# Fitting a helical minibinder to a thioredoxin

How can a small helical protein grip a surface that mixes oily side chains with serines, acids and exposed backbone? Covering nonpolar groups releases ordered water, but any polar group covered along with them needs a new hydrogen-bonding partner. This is the problem posed by a site on a thioredoxin from an unclassified Acidobacteriota bacterium, approached here with a 78-residue minibinder. All complexes described are computer models, and every outcome is a prediction drawn from them, not a measurement.

Target sequence: MLELFDKTFDDTVSKTKGLILIDCYSEDCPPCQALEPILDKLKMEFSGRVTFFKLNVLKNPDMMGRFSLFSVPTLLFIYQGKPIAEIIGAFPEKTIHLKMQSLLEGIPEFQVD

Starting binder sequence: PSLREEIEEKLEEVEEGMKKNPSQPDYVVMYNFLKYLLKKLDEEGEDNVSEEKKRRIRRALRKMRRMIKELEELLNNQ

Structure prediction before any mutation:
């Protein structure tokens, strides 16, 4: 997963089409570490529809403040440059998967003409 | 109270939480954000911070307060 930074966040997000999932984490965070293999699996499954990034909240205080990322892990969902959802805390893969599917169903880009 | 005073008050609250629950990463995240805000105010001067930015910071502090209350409830039930 590619890392986002305060200085590159807006440029990277503006150039990314579709749904964005950002894994907002910190170091020394066991629930953040437990989430990694789950997200790696989901990244493979949702390839082409969802782009995955990571954001270290301790190293990126501007984005931490902008999105009020005061609990880790937080999965932040971005569509067209705007936050549309978040999952605060570590959850089972099935819960995250269902949330991602629900969000994609609401996005015109993934609707069949 | 001034924006600096609000930040310092929240910082004291977070520091107390860190002492009681040193393994909880959320307090570390909040601590780092509050210290960053104080550093920015020192660099820019509070009088040079726009009213819009002040409102955003105060909204973030209110969300942080709610999250601390929820976190404390969770920790007290363990």
């Amino acid at each position: 997963m590619l890392e986002l930074f305060d200085k590159t966040f807006d440029d990277t997000v503006s150039k990314t089409k579709g749904l964005i999932l950002i894994d907002c984490y910190s170091e020394d965070c066991p629930p953040c570490q437990a989430l990694e293999p789950i997200l790696d699996k989901l990244k493979m499954e949702f390839s082409g529809r969802v782009t995955f990034f990571k954001l270290n909240v301790l190293k990126n205080p501007d984005m931490m403040g902008r999105f009020s990322l005061f609990s880790v892990p937080t999965l932040l969902f971005i569509y067209q440059g705007k936050p549309i959802a978040e999952i605060i805390g570590a959850f089972p893969e099935k819960t995250i998967h269902l949330k991602m599917q629900s969000l994609l169903e609401g996005i015109p880009e993934f609707q069949v003409d | 109270p001034s924006l600096r005073e609000e930040i310092e008050e929240k910082l004291e609250e977070v520091e107390e939480g860190m002492k009681k629950n040193p393994s909880q990463p959320d307090y570390v995240v909040m601590y780092n954000f509050l210290k960053y805000l104080l550093k920015k105010l020192d660099e820019e001067g509070e009088d040079n911070v726009s009213e819009e930015k002040k409102r955003r910071i105060r909204r973030a502090l209110r969300k942080m307060r709610r999250m601390i209350k929820e976190l404390e409830e969770l920790l007290n039930n363990q």

The starting binder uses its second and third helices. From helix 2, V29, M30 and F33 meet target F70, while D26 hydrogen-bonds to target S71 and the backbone of target V72. Binder Y36 lies against target P61 and hydrogen-bonds to target D62. From helix 3, A60, M64 and M67 also touch target F70, and K63 forms a salt bridge with target E86.

Mutations always refer to the binder. Each candidate is made from the running best, initially the starting design, and compared with it.

## 1. D26N, V28T and V29A

This candidate is predicted to bind more weakly and is set aside. Binder N26 preserves the aspartate's hydrogen bonds, and T28 sits closer to target L58. At position 29, however, valine reaches target V57, L58, M64, F70 and V72, whereas alanine reaches only F70. Lost nonpolar packing is a likely cause, although the three mutations cannot be separated.

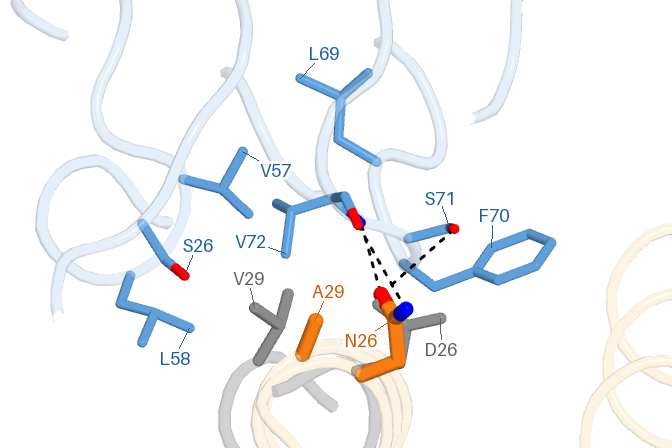
Binder V29A and D26N near target L58, F70, S71 and V72, with old side chains gray, new ones orange and target residues blue. Throughout, dashed lines are the polar contacts of just the one model drawn; the text counts only contacts that most of the models share.

## 2. P25L, N32R and M67E

Predicted affinity is much lower, so the starting design stays. Binder L25 adds target C29 to its contact with V72, and R32 still lies against target L58. On helix 3, E67 only grazes target F70 and S71, where methionine rests firmly. A carboxylate is a poor partner for an aromatic face, which may account for part of the loss.

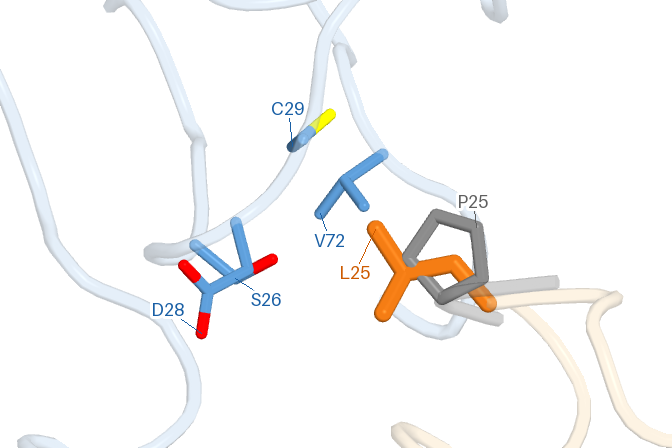
Binder P25L beside target D28, C29 and V72.

## 3. P25Q, D26R and Y36L

These mutations are expected to hurt and are not kept. Binder Q25 touches target D28 instead of V72. The long, positive R26 gives up the aspartate's hydrogen bonds to target S71 and V72, while L36 trades target P61 and D62 for M64. Both ends of the helix 2 contact strip thus lose hydrogen bonds, and either change could contribute.

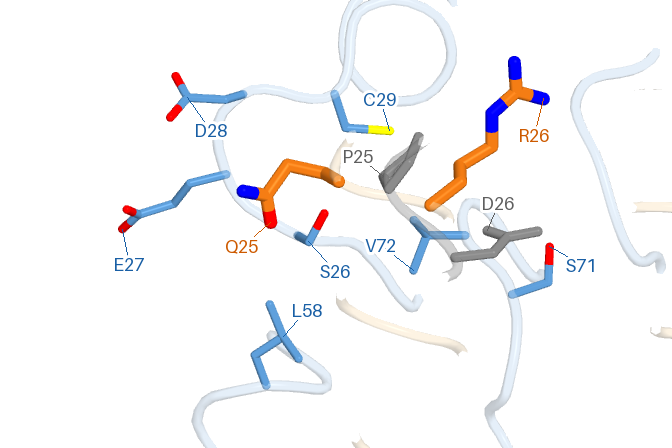
Binder P25Q and D26R near target D28, S71 and V72.

## 4. D26E, F33Y and Y36Q

The candidate comes out far behind in the prediction and is dropped. Binder E26, one carbon longer than aspartate, holds target S71 but misses the V72 backbone. Binder Y33 keeps the phenylalanine's partners, and Q36 hydrogen-bonds to the backbone of target L58 instead of to D62. Binder K40 gains a salt bridge to target D62, but binder R56 approaches the like-charged target R66, and binder V29 loses some packing. The new polar contacts apparently fail to compensate.

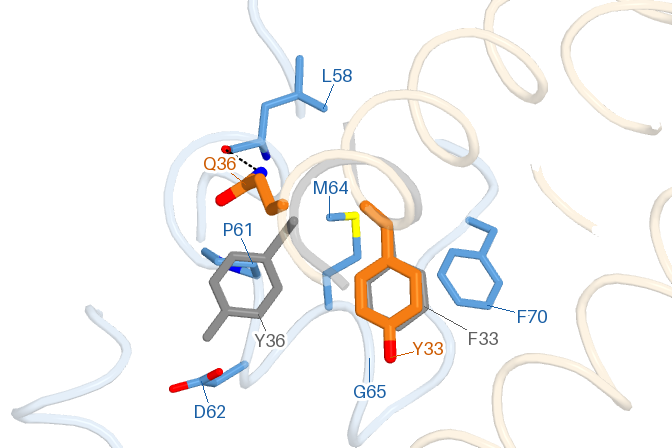
Binder F33Y and Y36Q among target L58, P61, D62, M64 and F70.

## 5. N32A

This mutation is predicted to tighten binding, and the candidate becomes the running best. The asparagine lies against target L58, whereas the alanine meets target M64. Nearby, binder Y36 gains target M64 and G65, and binder F33 shifts from target G65 to S68, though binder V29 loses target V57 and M64. Alanine favors helices and brings no amide to a nonpolar patch, so it plausibly lets helix 2 settle more comfortably.

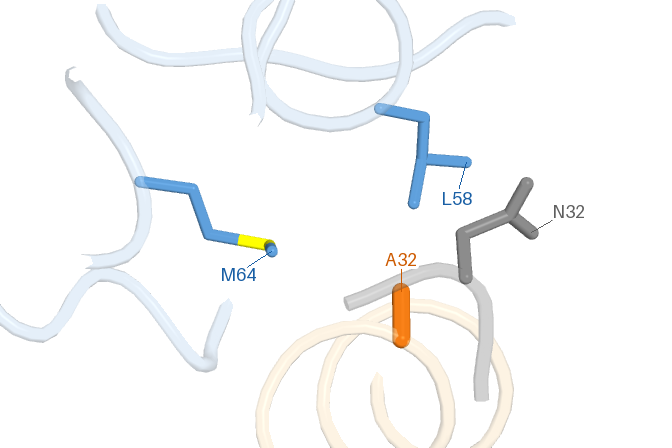
Binder N32A with target L58 and M64.

## 6. M30I

Predicted affinity is lower, and methionine is retained. Both side chains touch target F70, but with isoleucine, binder A32 and Y36 lose target M64 while binder V29 regains it. Isoleucine branches close to the backbone and may be unable to fit against the ring without shifting the helix.

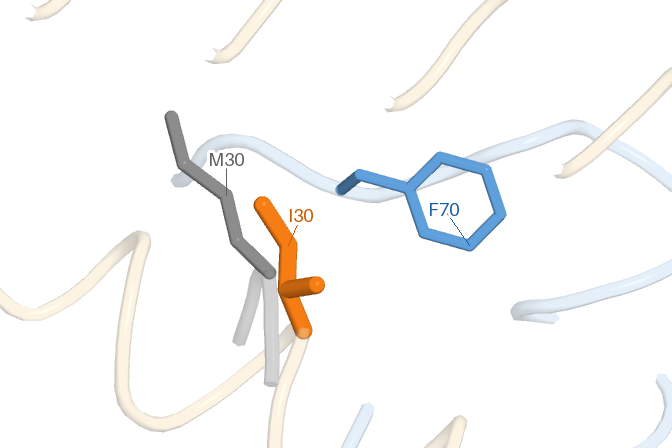
Binder M30I beside target F70.

## 7. M30L

Leucine is expected to hurt considerably and is also rejected. It too touches target F70, and again binder A32 and Y36 lose target M64. Both branched replacements fall short, suggesting that the site suits methionine's slender, flexible chain. The contacts do not explain why leucine fares worse than isoleucine.

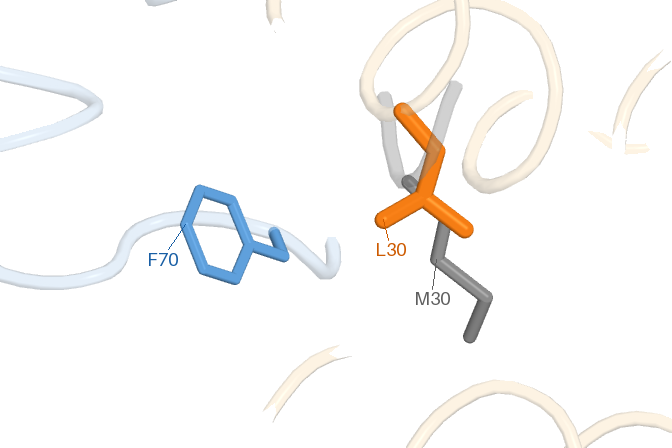
Binder M30L beside target F70.

## 8. F33M

The candidate is predicted to bind much more weakly, so phenylalanine stays. Methionine still reaches target M64 and F70, exchanging S68 for G65. Around it, binder M30 loses target F70, and binder A32 and Y36 lose target M64. A flat, rigid ring may support the neighboring packing in a way that a flexible chain cannot.

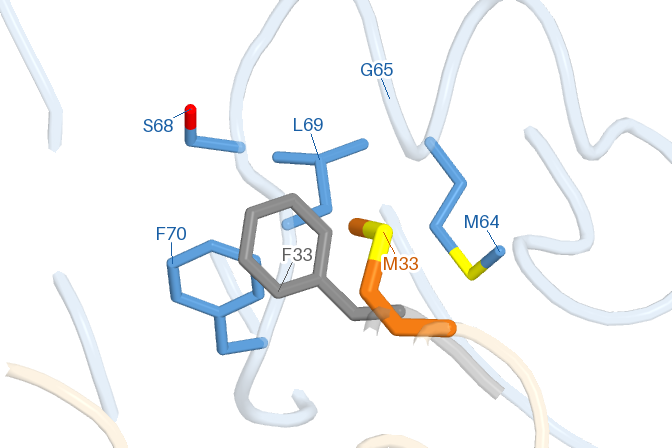
Binder F33M among target M64, G65, S68 and F70.

## 9. D26E, F33W and M67K

This combination falls far behind in the prediction and is discarded. Binder E26 lacks the hydrogen bonds that aspartate makes to target S71 and V72. The larger W33 extends to target P61 and hydrogen-bonds to its backbone, while K67 bonds to target S71 but leaves F70. Fresh hydrogen bonds seem a poor exchange for the original ones and the methionine's packing, though no single mutation can be blamed.

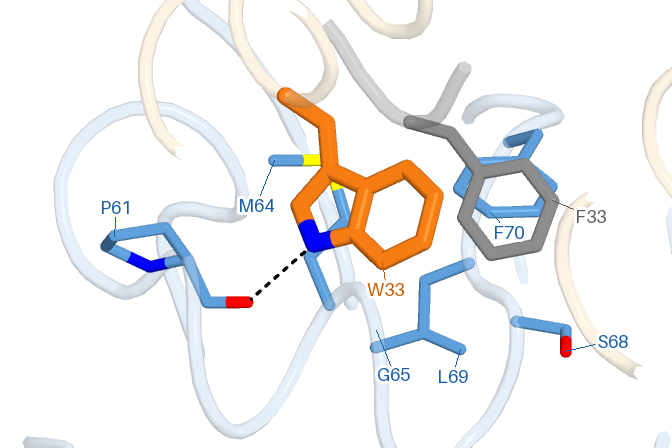
Binder F33W among target P61, M64, G65 and F70.

## 10. F33Y

Predicted affinity is essentially unchanged, and the running best keeps phenylalanine. Tyrosine preserves the contacts with target M64, S68 and F70 and adds a hydrogen bond to S68. That bond may only repay the cost of removing water from the hydroxyl. The result also suggests that the large loss in candidate 4 involves its other mutations.

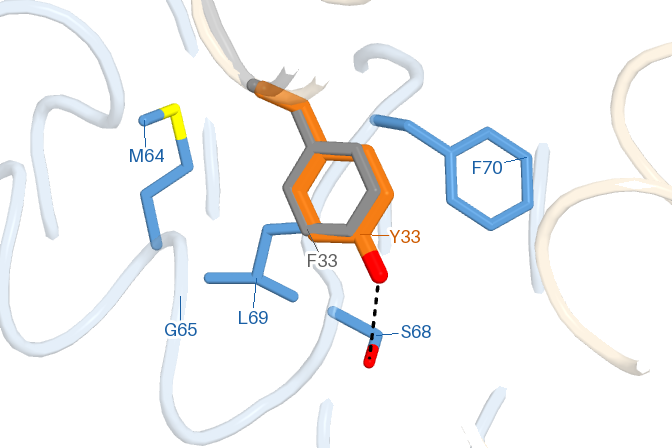
Binder F33Y with target M64, S68 and F70.

## 11. F33H, A60E and M64F

These mutations are expected to hurt greatly and are not carried forward. The model cannot place this binder reliably, so its new contacts are unknown. Binder F33 and M64 both rest on target F70 in the running best, with A60 close by. Adding polarity, charge and bulk around that one ring may be more than it can accommodate.

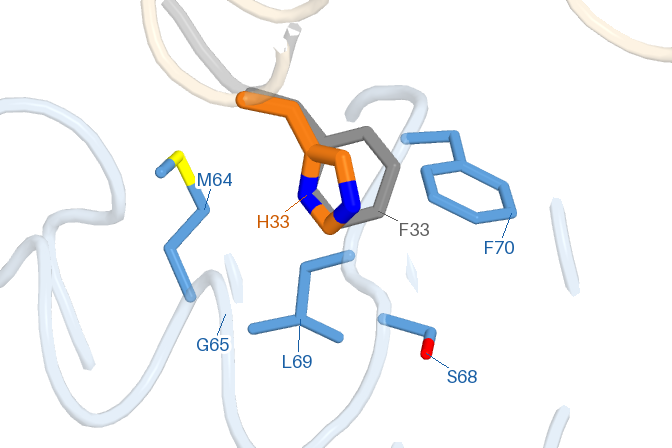
Binder F33H with target M64, S68 and F70.

## 12. M64Q

Predicted binding is far weaker, and the mutation is rejected. Binder M64 lies against target F70, but with glutamine no dependable arrangement of the complex emerges. The two side chains are similar in length, so the polar amide is the likely problem, whether at the interface or in the binder's own packing.

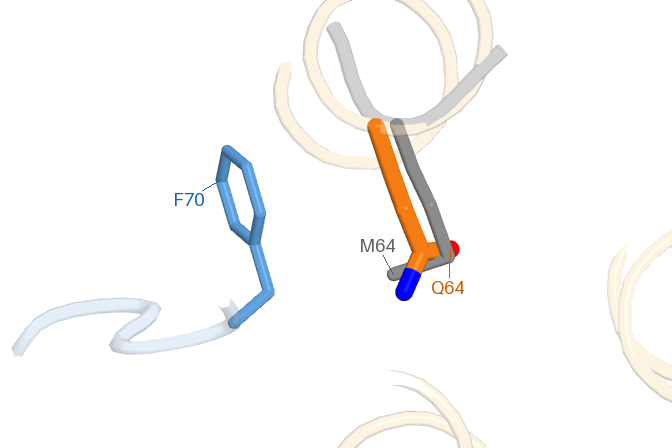
Binder M64Q beside target F70.

## 13. D26V, M30W and Y36R

The prediction puts this candidate far behind, leaving the running best in place. Its position on the target is uncertain. Valine cannot make the side-chain hydrogen bonds of binder D26, tryptophan is much bulkier than the methionine at target F70, and arginine replaces the ring covering target P61, M64 and G65 with a charged chain. Any of these could be responsible.

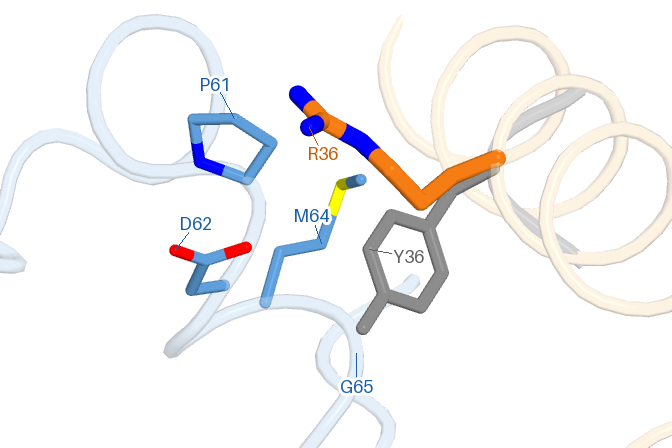
Binder Y36R near target P61, D62, M64 and G65, with the variant laid onto the earlier design's pose.

## 14. Y36I

Predicted affinity is much lower, so tyrosine remains. Isoleucine keeps target P61 and M64 but does not reach G65. At the other end of the strip, binder P25 loses target C29 and V72. Glycine leaves backbone exposed for a flat ring to lie on, and losing that support may tilt the whole helix.

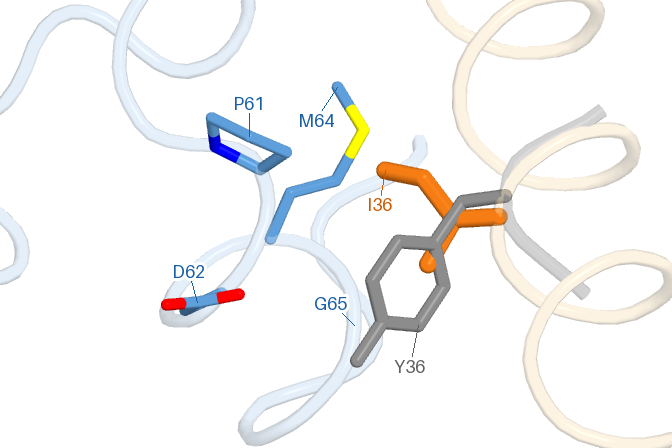
Binder Y36I against target P61, M64 and G65.

## 15. V29A, F33W and A60H

This candidate is predicted to bind far more weakly and is set aside. No trustworthy model of its complex results. Alanine shortens the side chain that meets target L58, F70 and V72, while tryptophan and histidine add bulk near target F70. A gap on one side and crowding on another is a possible explanation.

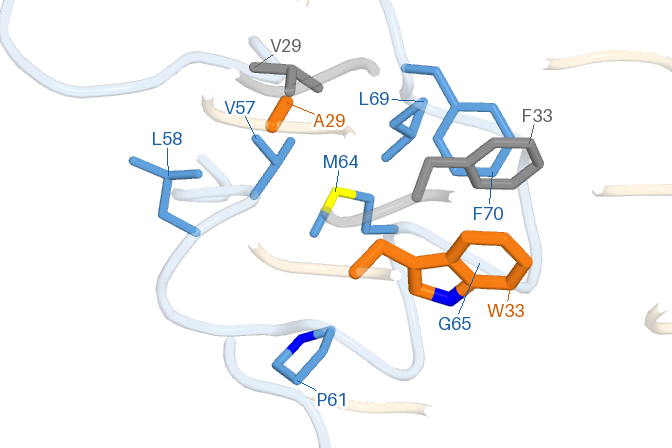
Binder F33W and V29A near target L58, M64 and F70.

## 16. D47E, A60S and K63L

The candidate comes out ahead in the prediction and becomes the running best, with all three mutations added to N32A. Binder position 47 lies in a loop and makes no lasting target contact with either side chain. Binder S60 rests on target F70, which alanine only brushes. Binder L63 keeps the lysine's contact with that ring but gives up the salt bridge to target E86. Exposed salt bridges often contribute little, so snugger packing around target F70 may outweigh the loss, but the gain belongs to the set as a whole.

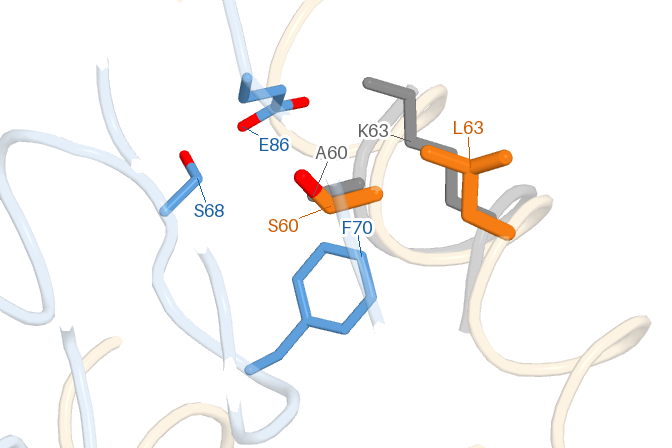
Binder K63L and A60S with target S68, F70 and E86.

## 17. V29M, Y36V and S60V

Together these are expected to hurt substantially, and none is kept. Binder M29 reaches further than valine, adding target V57 and S71, while binder D26 loses its hold on S71. Binder V36 retains target M64 but not P61 or G65, and V60 still touches target F70. The methionine may displace its neighbor, and the loss of the ring at position 36 echoes candidate 14.

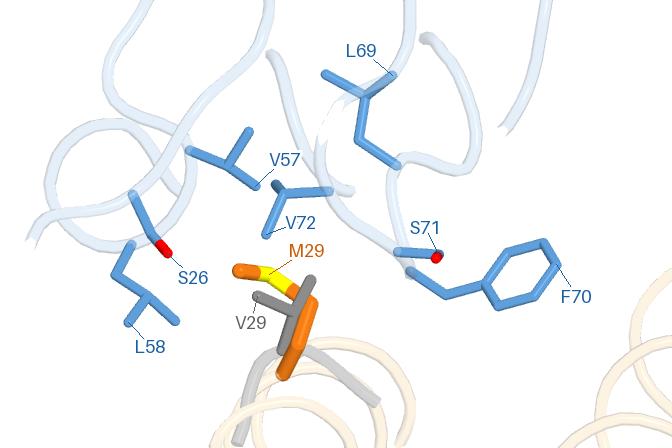
Binder V29M among target V57, L58, F70, S71 and V72.

## 18. P25Q, V29M and R59K

Predicted affinity drops sharply, and the running best stands. Binder Q25 exchanges packing on target C29 and V72 for a hydrogen bond to target S26, and K59 loses the arginine's faint contact with target E86. Binder M29 again adds target V57, while binder D26 loses its hydrogen bonds to both target S71 and V72. Since D26 is disturbed in both candidates carrying V29M, crowding by methionine is a reasonable suspicion.

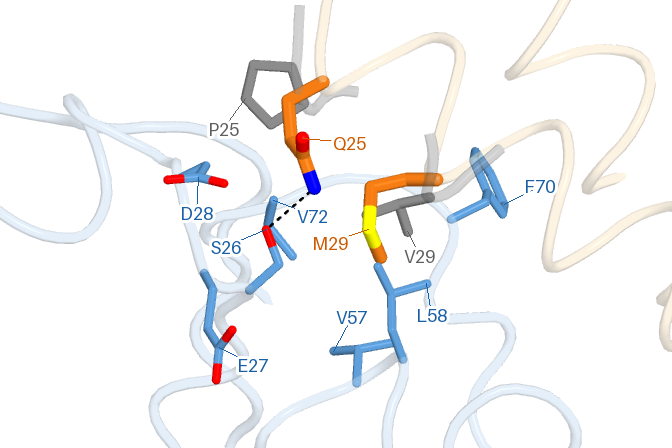
Binder V29M and P25Q near target S26, V57, F70 and V72.

## What this target wants from a binder

The best design overall is candidate 16, carrying N32A, D47E, A60S and K63L. It is predicted to bind much more tightly than the starting design, and its interface is modeled with confidence.

Final binder sequence: PSLREEIEEKLEEVEEGMKKNPSQPDYVVMYAFLKYLLKKLDEEGEENVSEEKKRRIRRSLRLMRRMIKELEELLNNQ

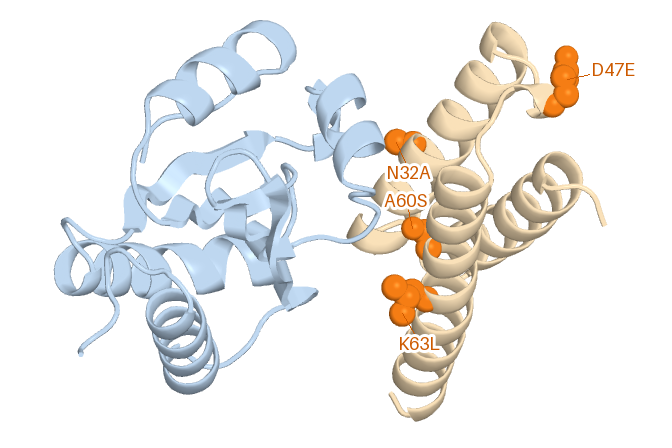
The final complex, with the target pale blue, the binder pale orange and side chains that differ from the start as orange spheres.

The predictions favor a close-fitting, largely nonpolar collar around target F70, formed by binder positions 29, 30, 33, 60, 63, 64 and 67. Single mutations give the clearest guidance: methionine at 30 and 64, and phenylalanine or tyrosine at 33. Along the neighboring target helix, they favor a small alanine at binder position 32 and a tyrosine at 36 to cover target P61, M64 and G65.

Evidence from combined mutations is less direct. It supports proline at binder position 25, valine at 29, serine at 60, leucine at 63 and methionine at 67, together with a short aspartate at 26 that hydrogen-bonds to target S71 and the V72 backbone. The salt bridge to target E86 appears dispensable.

The predictions discourage branched side chains at binder position 30, loss of the rings at 33 and 36, and an amide at 64. More tentatively, they disfavor resizing position 29, lengthening position 26 or putting a charge at 67. Throughout, an added contact is poor compensation when the neighboring residues lose their fit.